# Nanobody mutations at a helix, loop and strand site on CmtR

A leucine at the end of a helix, just before a glycine-proline loop, is the landmark of this site on CmtR, a bacterial helix-turn-helix transcriptional regulator. The binder is a nanobody of 112 residues. All structures here, and all judgments of whether binding rises, falls or holds, come from computation rather than measurement.

Target sequence: MANQSIPLDRIFQALSDPTRRAVVERLTLGPASVSELARPFSMALPSFSQHLSVLEESGLVVSRKTGRVRTYALETETLAGAQDWLQLQRDKWTRRLDQLDNYLWQMKET

Starting nanobody: EVQLVESGGGLVQAGGSLRLSCVASGITSGFNNAAWYRQPPGNERDWVATINDKGTEYADSVKGRFTVSRDNAKNTLYLQMNSLEPEDTATYYCWDNEDRIWGQGTLVTVSS

A model of the two together, with the target as the first chain:
Amino acid sequence: MANQSIPLDRIFQALSDPTRRAVVERLTLGPASVSELARPFSMALPSFSQHLSVLEESGLVVSRKTGRVRTYALETETLAGAQDWLQLQRDKWTRRLDQLDNYLWQMKET
Amino acid sequence: EVQLVESGGGLVQAGGSLRLSCVASGITSGFNNAAWYRQPPGNERDWVATINDKGTEYADSVKGRFTVSRDNAKNTLYLQMNSLEPEDTATYYCWDNEDRIWGQGTLVTVSS
Repeated sequence: MANQSIPLDRIFQALSDPTRRAVVERLTLGPASVSELARPFSMALPSFSQHLSVLEESGLVVSRKTGRVRTYALETETLAGAQDWLQLQRDKWTRRLDQLDNYLWQMKET
Repeated sequence: EVQLVESGGGLVQAGGSLRLSCVASGITSGFNNAAWYRQPPGNERDWVATINDKGTEYADSVKGRFTVSRDNAKNTLYLQMNSLEPEDTATYYCWDNEDRIWGQGTLVTVSS
């Protein structure tokens, strides 16, 4: 168990929804207001705001209010944590394939 | 600390072109993930374009007319703006997504 306290279950649950993934994709381009983030979707603002709450509670986004405008941005440390976990699993799988390849090579030489 | 300074703004007639520059000063790794925004008078700051390791992306309102580019040897981000329209009138800001900082802005006024 790594000493990282990132709640991977919450992160992946937050990313399981297409609306929330689209919001994260937009925020990779830079910060955006609630009105800008909502624009591509035809859902009511209370429903859309629920998606932003899920993303913020998961730690994937942060928000700041400047005057009347609330602006969202990615929390890059949180997203990097999920990326690191995925990369670790891929590295473990690659090592297993390399070990099998060495074994098969040794069998050919015998 | 990193500071961003935009330049190249001014008054231009509709149909004209301008090239904006944003120079980063201080200790920086360059513009690996950066964007242009604009704020029309009396409105919110709107996203215009982003350049990152996967390429470039543009707001629909500027696609085909604006081009973002960078020269990291000069720590400079560019926005080439062609076929300008009065609706493009705004203060243009650069944004460094890695350092999370804004430039001070440069005013572009497009007259009809």

Numbering runs sequentially along each chain, without an antibody numbering scheme, and mutations are always in the nanobody.

In the starting model, the leucine, target Leu29, meets the nanobody's framework Trp47 and CDR2 residues Thr50 and Glu57. Next to it, target Pro31 lies against the nanobody's Tyr37, Trp95 and Trp102. From CDR3, Asn97 and Arg100 hydrogen-bond to the backbone of target Thr28 and Leu74, respectively. Each design is built on the running best and compared with it, beginning with this nanobody.

## Design 1: E57F and W95R

Glu57 in CDR2 rests against target Leu29, and Trp95 in CDR3 covers target Pro31. Replacing them with phenylalanine and arginine is predicted to diminish binding sharply, and no reliable pose emerges. Proline rings stack well on aromatic faces, so trading the indole for a flexible, charged chain is a plausible cause, though Phe57 may contribute.

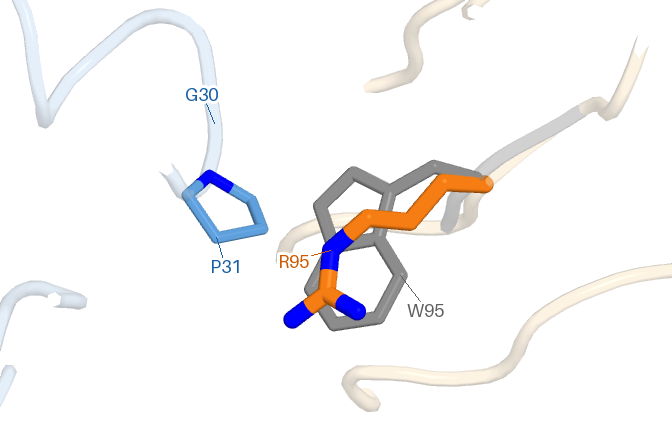
W95R overlaid on the earlier pose near target Gly30 and Pro31, with the old side chain gray, the new one orange and target residues blue. Dashes in these pictures mark polar contacts in a single prediction; the text counts only contacts that most of the models share.

## Design 2: T50L and W95I

Thr50 in CDR2 touches target Leu29 and hydrogen-bonds to its backbone, while Trp95 lies on target Pro31. Leucine and isoleucine in their places are predicted to diminish binding greatly. The complex cannot be modelled with confidence. Both are hydrophobic, but leucine lacks the hydroxyl and isoleucine the broad ring, and either loss could matter.

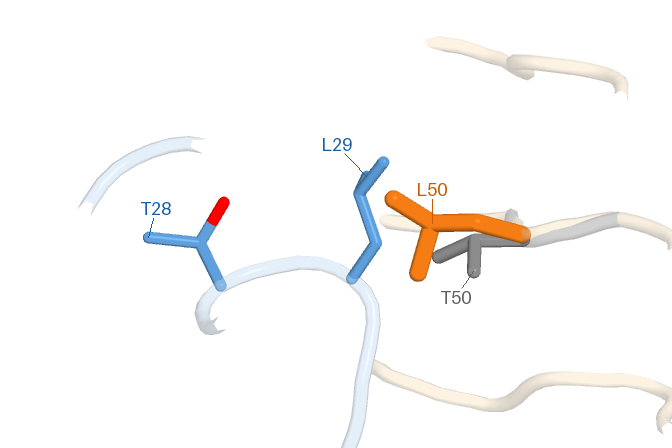
T50L overlaid on the earlier pose, beside target Thr28 and Leu29.

## Design 3: T50Q and R100M

Thr50, bonded to the backbone of target Leu29, becomes glutamine, and CDR3's Arg100, bonded to that of target Leu74, becomes methionine. Predicted binding is much diminished, with no dependable pose. Glutamine may be too long to stand in for threonine, and methionine's side chain cannot donate a hydrogen bond. The starting nanobody remains the running best.

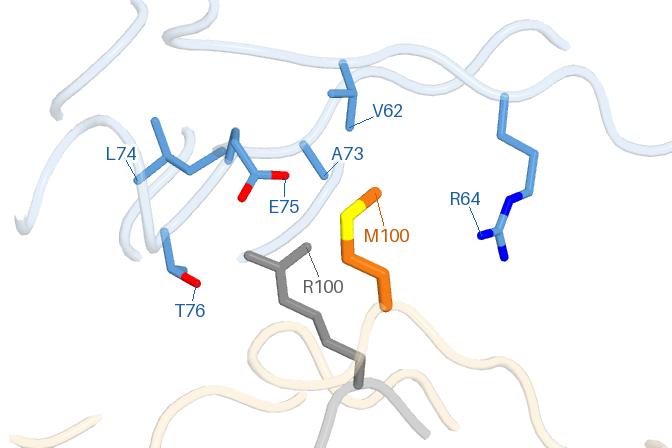
R100M with target Val62, Arg64 and Ala73 through Thr76.

## Design 4: N33F and E57P

Asn33 in CDR1 only grazes target Thr28, and Glu57 lies against target Leu29. Changing them to phenylalanine and proline is predicted to boost binding greatly, and this design becomes the running best.

Phe33 packs against target Thr28, Leu29, Gly30, Leu74 and Thr76, while Pro57 keeps the contact with Leu29. The pose shifts. The nanobody's Asn52 now hydrogen-bonds to the backbone of target Thr28, its Asn97 bonds to that of target Leu74, and its Arg100 packs against target Val62. Framework Glu44 loses its contacts with target Ser33, Ser35 and Val69.

The phenyl ring probably fills space between the helix end and the strand that asparagine left open. Proline may also help by stiffening the nanobody's backbone, and the two contributions cannot be separated.

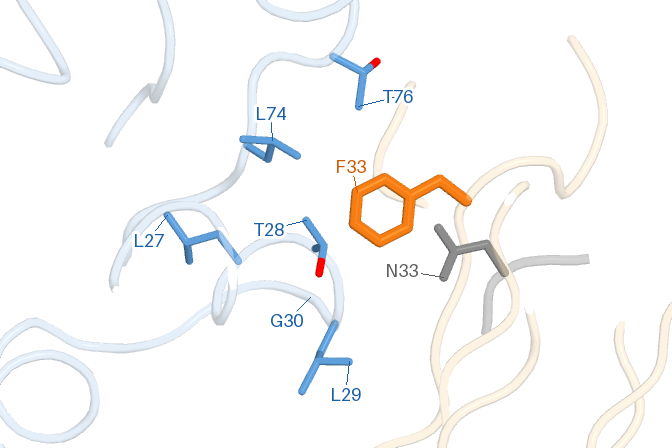
N33F among target Leu27 through Gly30, Leu74 and Thr76.

## Design 5: F33L and P57I

Phe33, which spans the target's helix end and Leu74, becomes leucine, and Pro57, on target Leu29, becomes isoleucine. The pair is predicted to diminish binding substantially. Ile57 still touches Leu29, but Leu33 only brushes target Thr28 and Thr76, and the nanobody's Asn52 loses its bond to Thr28. Hydrophobic character alone seems insufficient at position 33.

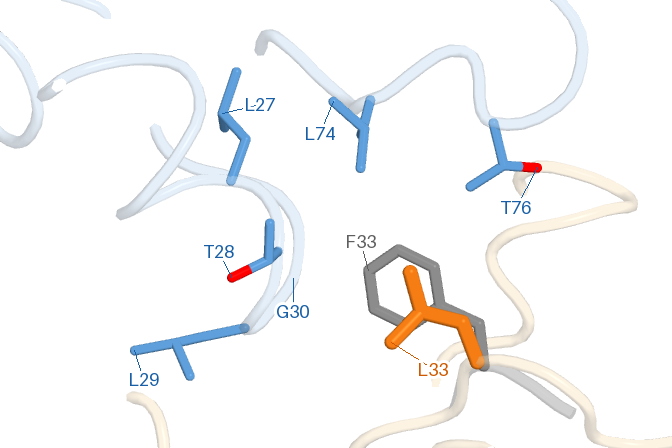
F33L beside target Leu27 through Gly30, Leu74 and Thr76.

## Design 6: F33P and N97H

Proline replaces Phe33 and its broad contact around target Thr28, and histidine replaces Asn97, which bonds to the backbone of target Leu74. Binding is predicted to diminish steeply, and the model finds no convincing arrangement. Proline has little reach and may distort CDR1, while histidine may not fit where the smaller amide does.

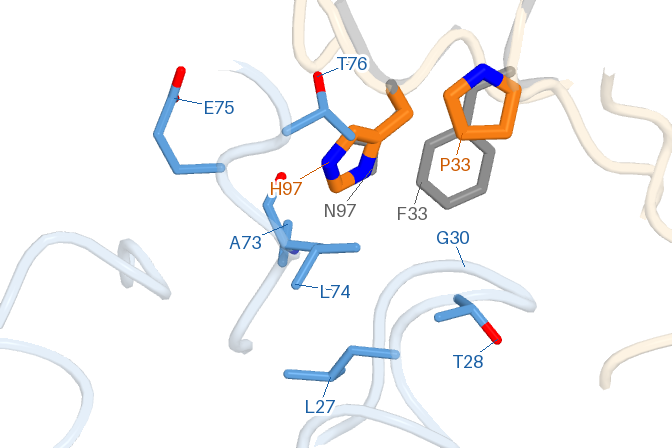
F33P and N97H overlaid on the earlier pose, near target Thr28, Gly30, Leu74 and Thr76.

## Design 7: F33R and R100N

In the running best, Phe33 lies between target Leu29 and Leu74, while Arg100 touches target Val62 and forms a salt bridge with target Glu75. With arginine at 33 and asparagine at 100, predicted binding diminishes heavily and the pose is unresolved. A charge probably suits the phenyl ring's surroundings poorly, and the short, neutral asparagine cannot keep the salt bridge.

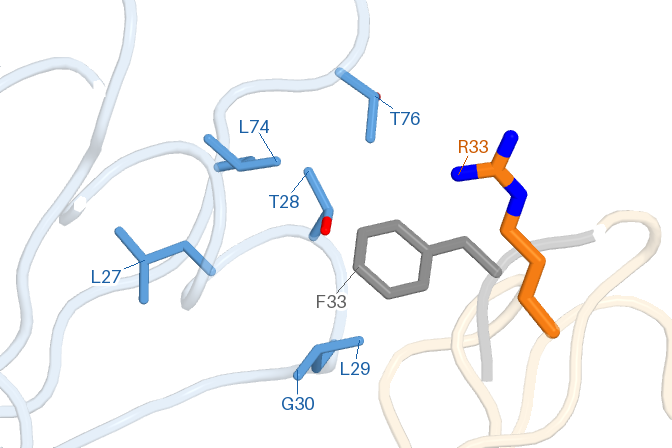
F33R with target Leu27 through Gly30, Leu74 and Thr76.

## Design 8: A35P and P57G

Ala35 in CDR1 makes glancing contact with target Leu29, and Pro57 packs against it. Mutating them to proline and glycine is predicted to diminish binding by a wide margin. No trustworthy pose results. The cause may lie within the nanobody, since proline removes a backbone hydrogen-bond donor and glycine adds flexibility while offering Leu29 no side chain.

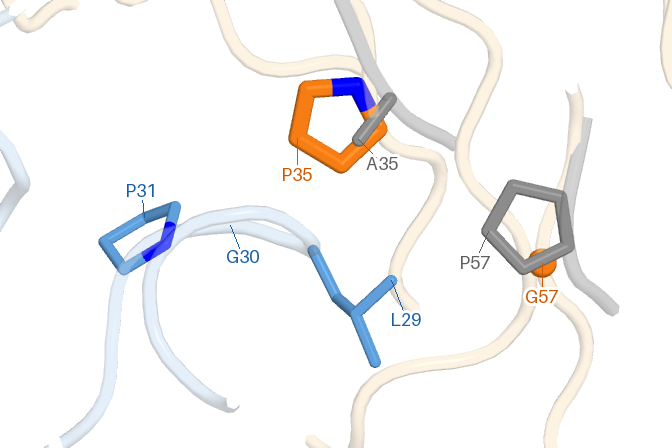
A35P and P57G near target Leu29, Gly30 and Pro31.

## Design 9: F33M and N97S

Phe33 and Asn97 both contact target Leu74, the first by packing and the second through a backbone hydrogen bond. Methionine and serine in their places are predicted to diminish binding severely, leaving the docking uncertain. Methionine lacks a rigid, flat face, and serine may be too short to reach the target backbone.

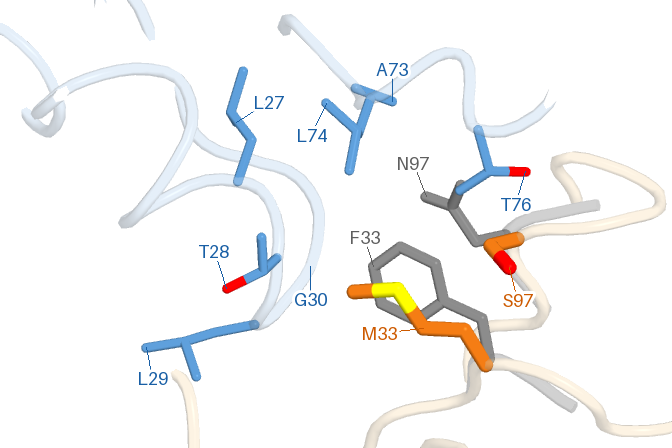
F33M and N97S overlaid on the earlier pose, near target Thr28, Leu29, Leu74 and Thr76.

## Design 10: W95Y and N97F

In CDR3, Trp95 on target Pro31 becomes tyrosine, and Asn97, bonded to target Leu74, becomes phenylalanine. The prediction is greatly diminished binding, without a credible pose. Tyrosine keeps an aromatic face, though a smaller one, whereas phenylalanine adds bulk and removes the bonding amide. This pairing leaves open whether tyrosine alone would be tolerated.

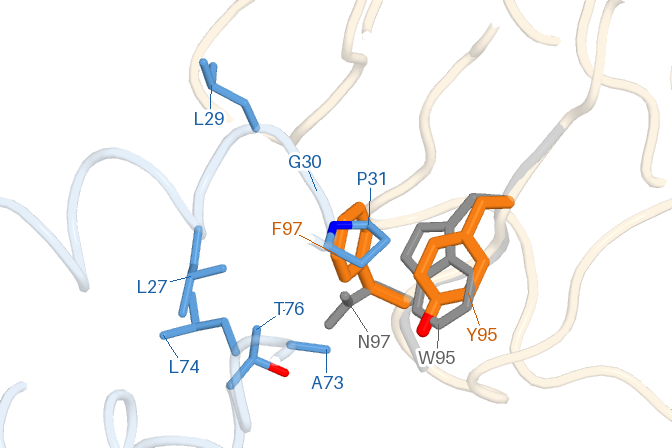
N97F and W95Y overlaid on the earlier pose, near target Pro31, Ala73, Leu74 and Thr76.

## Design 11: F33E and E98D

Glutamate replaces Phe33, whose contacts run from target Thr28 to Thr76, and aspartate replaces CDR3's Glu98, which just reaches Thr76. Together they are predicted to diminish binding markedly, and no pose is well supported. Placing a carboxylate among leucines and backbone carbonyls seems a likelier cause than shortening a peripheral acid.

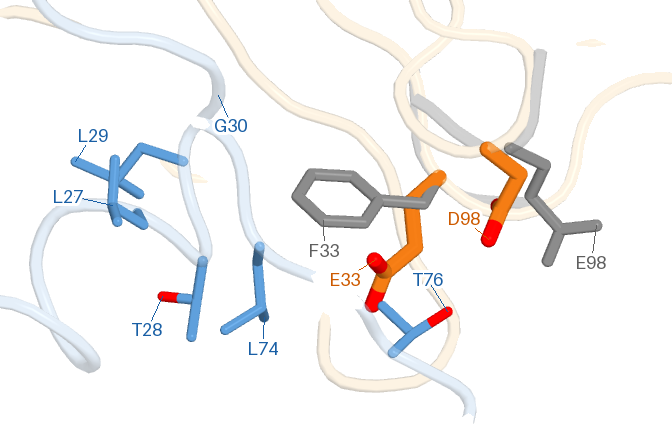
F33E and E98D overlaid on the earlier pose, near target Thr28, Leu29, Leu74 and Thr76.

## Design 12: F33Q and R100I

Phe33, packed around the target's helix end, becomes glutamine, and Arg100, on target Val62 and Glu75, becomes isoleucine. Predicted binding diminishes drastically. Gln33 barely reaches target Thr76, Ile100 only skims target Arg64 and Ala73, and the nanobody's Asn52 loses its bond to target Thr28. Neither new side chain appears to replace the contacts removed, and design 4 remains the running best.

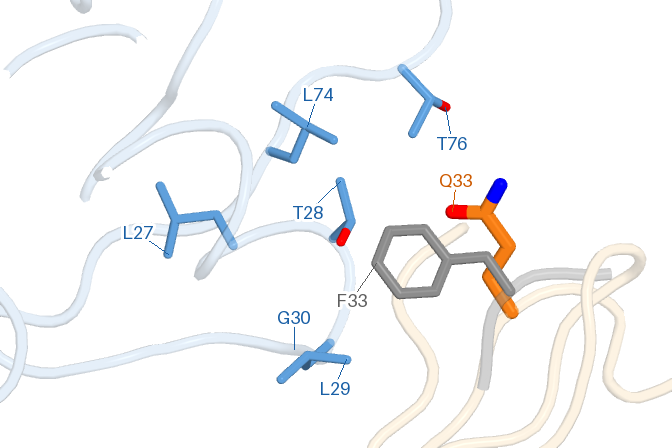
F33Q beside target Leu27 through Gly30, Leu74 and Thr76.

## Design 13: D99E and R100H

Asp99 in CDR3 has no persistent target contact, while Arg100 touches target Val62 and pairs with target Glu75. Glutamate at 99 and histidine at 100 are predicted to boost binding, making this the running best.

Glu99 also makes no lasting contact. His100 keeps the packing on Val62 and exchanges the salt bridge for a hydrogen bond to the backbone of target Leu74. A compact ring that both packs and bonds may suit this strand better than a long, mobile arginine, although an indirect effect of Glu99 is possible.

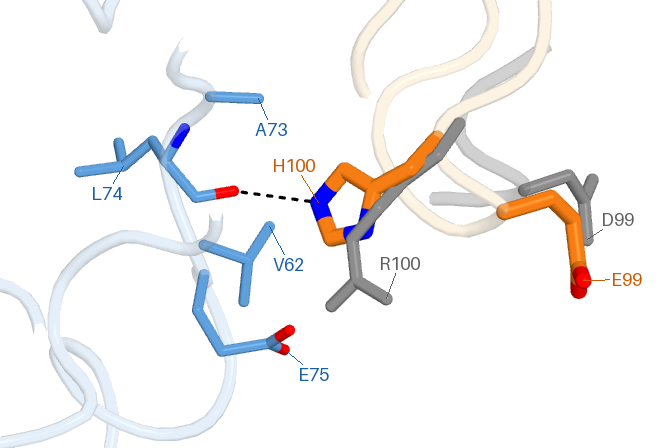
R100H and D99E with target Val62, Ala73, Leu74 and Glu75.

## Design 14: N52D and H100I

Asn52 in CDR2 bonds to the backbone of target Thr28, and His100 bonds to that of target Leu74 while touching target Val62. Substituting aspartate and isoleucine is predicted to diminish binding strongly.

Asp52 hardly touches Thr28, and Ile100 bonds through its own backbone to target Arg64. As the pose shifts, the nanobody's Phe33 leaves target Leu29 and Gly30, and its Tyr37 also leaves Gly30. Neither new side chain normally donates a hydrogen bond, which may explain the slippage.

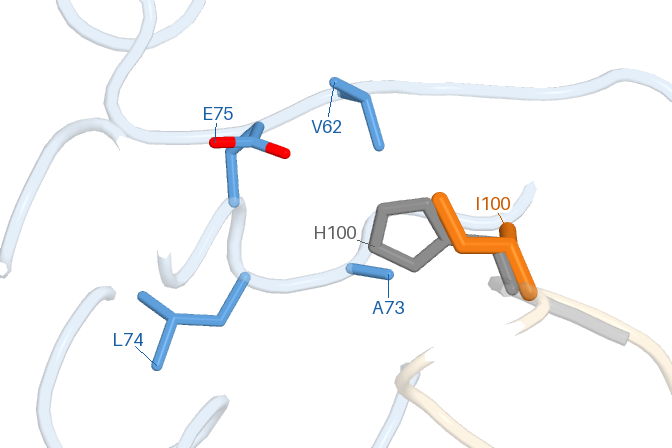
H100I with target Val62, Ala73, Leu74 and Glu75.

## Design 15: A35Y and N97D

Ala35, at the fringe of target Leu29, becomes tyrosine, and Asn97, bonded to the backbone of target Leu74, becomes aspartate. A large predicted drop in binding follows, and the nanobody cannot be placed reliably. Tyrosine may crowd the interface, while aspartate keeps asparagine's shape but would be a poor partner for a backbone carbonyl.

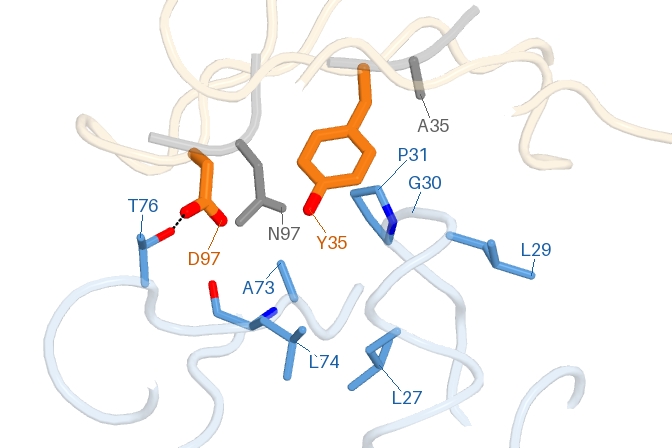
N97D and A35Y near target Leu29, Gly30, Pro31 and Leu74.

## Design 16: F33Y and H100I

Phe33, whose contacts include target Leu29 and Gly30, gains a hydroxyl, and His100, on target Val62 and Leu74, becomes isoleucine. This combination is predicted to diminish binding considerably.

Tyr33 bonds to the backbone of target Leu27 and Thr28 and still packs against Thr28, Leu74 and Thr76, but no longer against Leu29 or Gly30. Ile100 touches Val62 without bonding to Leu74. The new hydrogen bonds seem not to repay these losses, though tyrosine cannot be judged apart from Ile100.

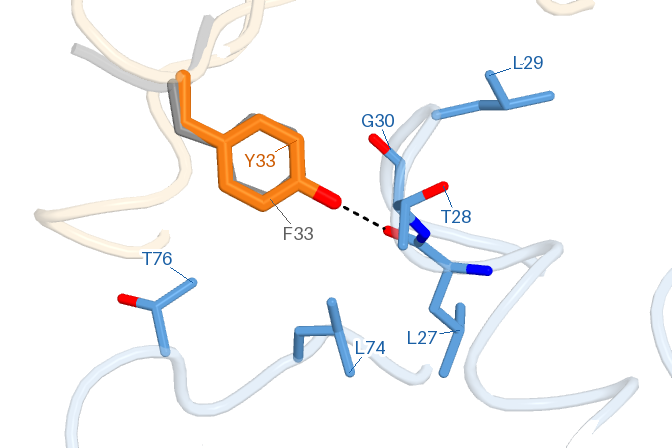
F33Y among target Leu27 through Gly30, Leu74 and Thr76.

## Design 17: F33T and T50S

Threonine replaces Phe33 between target Leu29 and Leu74, and serine replaces Thr50, which touches Leu29 and bonds to its backbone. Binding is predicted to diminish. Ser50 preserves both interactions, whereas Thr33 merely grazes target Thr28, so the missing ring is the likelier cause. The contacts do not explain why this decline is milder than in the other designs that replace Phe33.

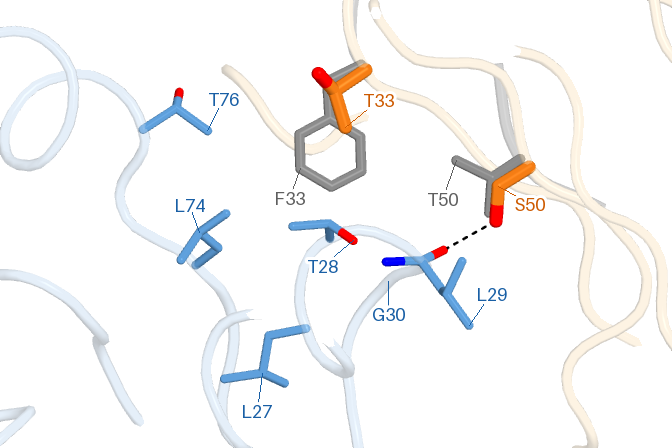
F33T and T50S near target Thr28, Leu29, Gly30 and Leu74.

## Design 18: F33L and H100Y

Phe33, packed from target Thr28 to Thr76, becomes leucine, and His100, on target Val62 and Leu74, becomes tyrosine. The result is a steep fall in predicted binding.

Tyr100 packs against target Val62 and Ala73 and hydrogen-bonds to target Glu75. Leu33 only brushes Thr28 and Thr76, and the nanobody's Asn52 loses its bond to Thr28. That pattern repeats design 5 with a different partner mutation, suggesting that leucine is responsible for it.

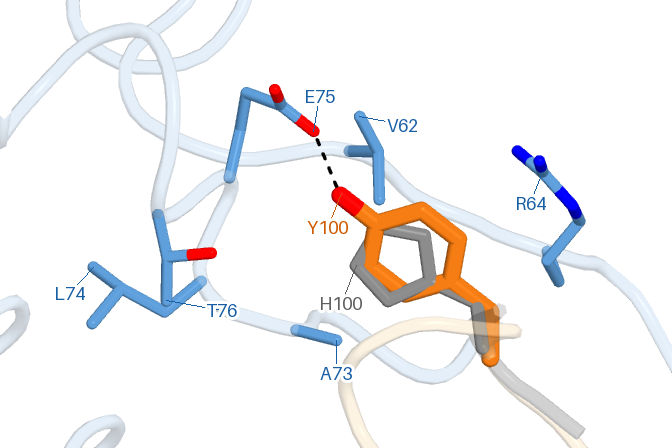
H100Y with target Val62, Arg64 and Ala73 through Thr76.

## Design 19: N52L and N97K

Asn52 and Asn97 bond to the backbone of target Thr28 and Leu74, respectively. Leucine at 52 and lysine at 97 are predicted to diminish binding greatly, and neither holds a steady target contact.

The pose shifts, and the nanobody's Phe33 leaves target Thr28, Gly30 and Leu74. Framework Glu44 regains its bonds to target Ser33 and Ser35, and framework Asp46 forms a salt bridge with target Arg39. The two asparagines probably help hold the orientation in which Phe33 fits.

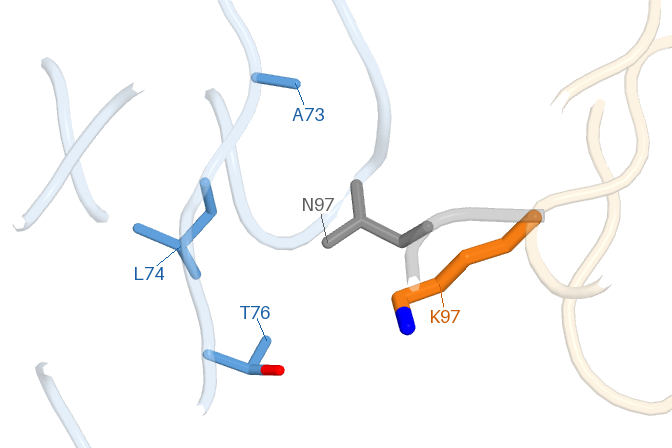
N97K near target Ala73, Leu74 and Thr76.

## The resulting nanobody

Design 13 is the best overall, carrying N33F, E57P, D99E and R100H. It is predicted to bind far better than the starting nanobody, although confidence in its modelled interface is only moderate.

Final sequence: EVQLVESGGGLVQAGGSLRLSCVASGITSGFNFAAWYRQPPGNERDWVATINDKGTPYADSVKGRFTVSRDNAKNTLYLQMNSLEPEDTATYYCWDNEEHIWGQGTLVTVSS

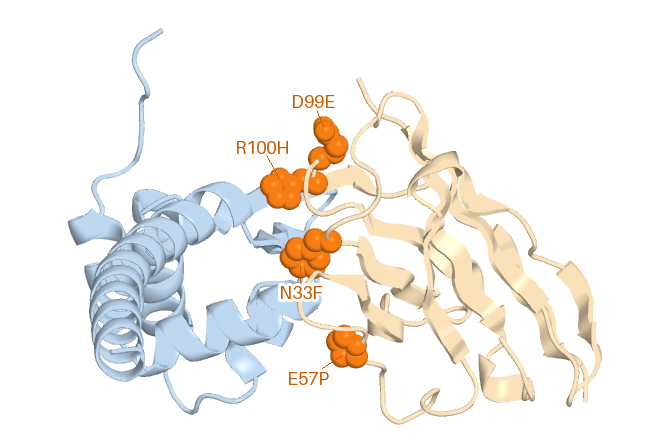
The final complex, with the target pale blue, the nanobody pale orange and the side chains that differ from the start as orange spheres.

## What CmtR wants from a binder

The predictions favor nonpolar packing around the target's helix end, held in place by hydrogen bonds to its backbone. Because every design changes a pair of residues, individual preferences remain inferences.

At nanobody position 33, they favor phenylalanine, which bridges target Thr28 through Gly30 with Leu74 and Thr76. Every design replacing it fares worse, whether the substitute is aliphatic, polar, charged or tyrosine. Target Leu29 is flanked by the nanobody's Trp47, Thr50 and Pro57. A small hydroxyl side chain suits position 50, where serine keeps the modelled contacts. Target Pro31 takes aromatic cover from the nanobody's Tyr37, Trp95 and Trp102, of which only Trp95 is varied here.

For the target backbone at Thr28 and Leu74, the predictions favor compact, neutral hydrogen-bond donors: the nanobody's Asn52, Asn97 and His100, the last also packing against target Val62. They disfavor acidic or purely hydrophobic replacements for these donors, proline or tyrosine at position 35, and giving up the central packing in exchange for polar contacts at the rim.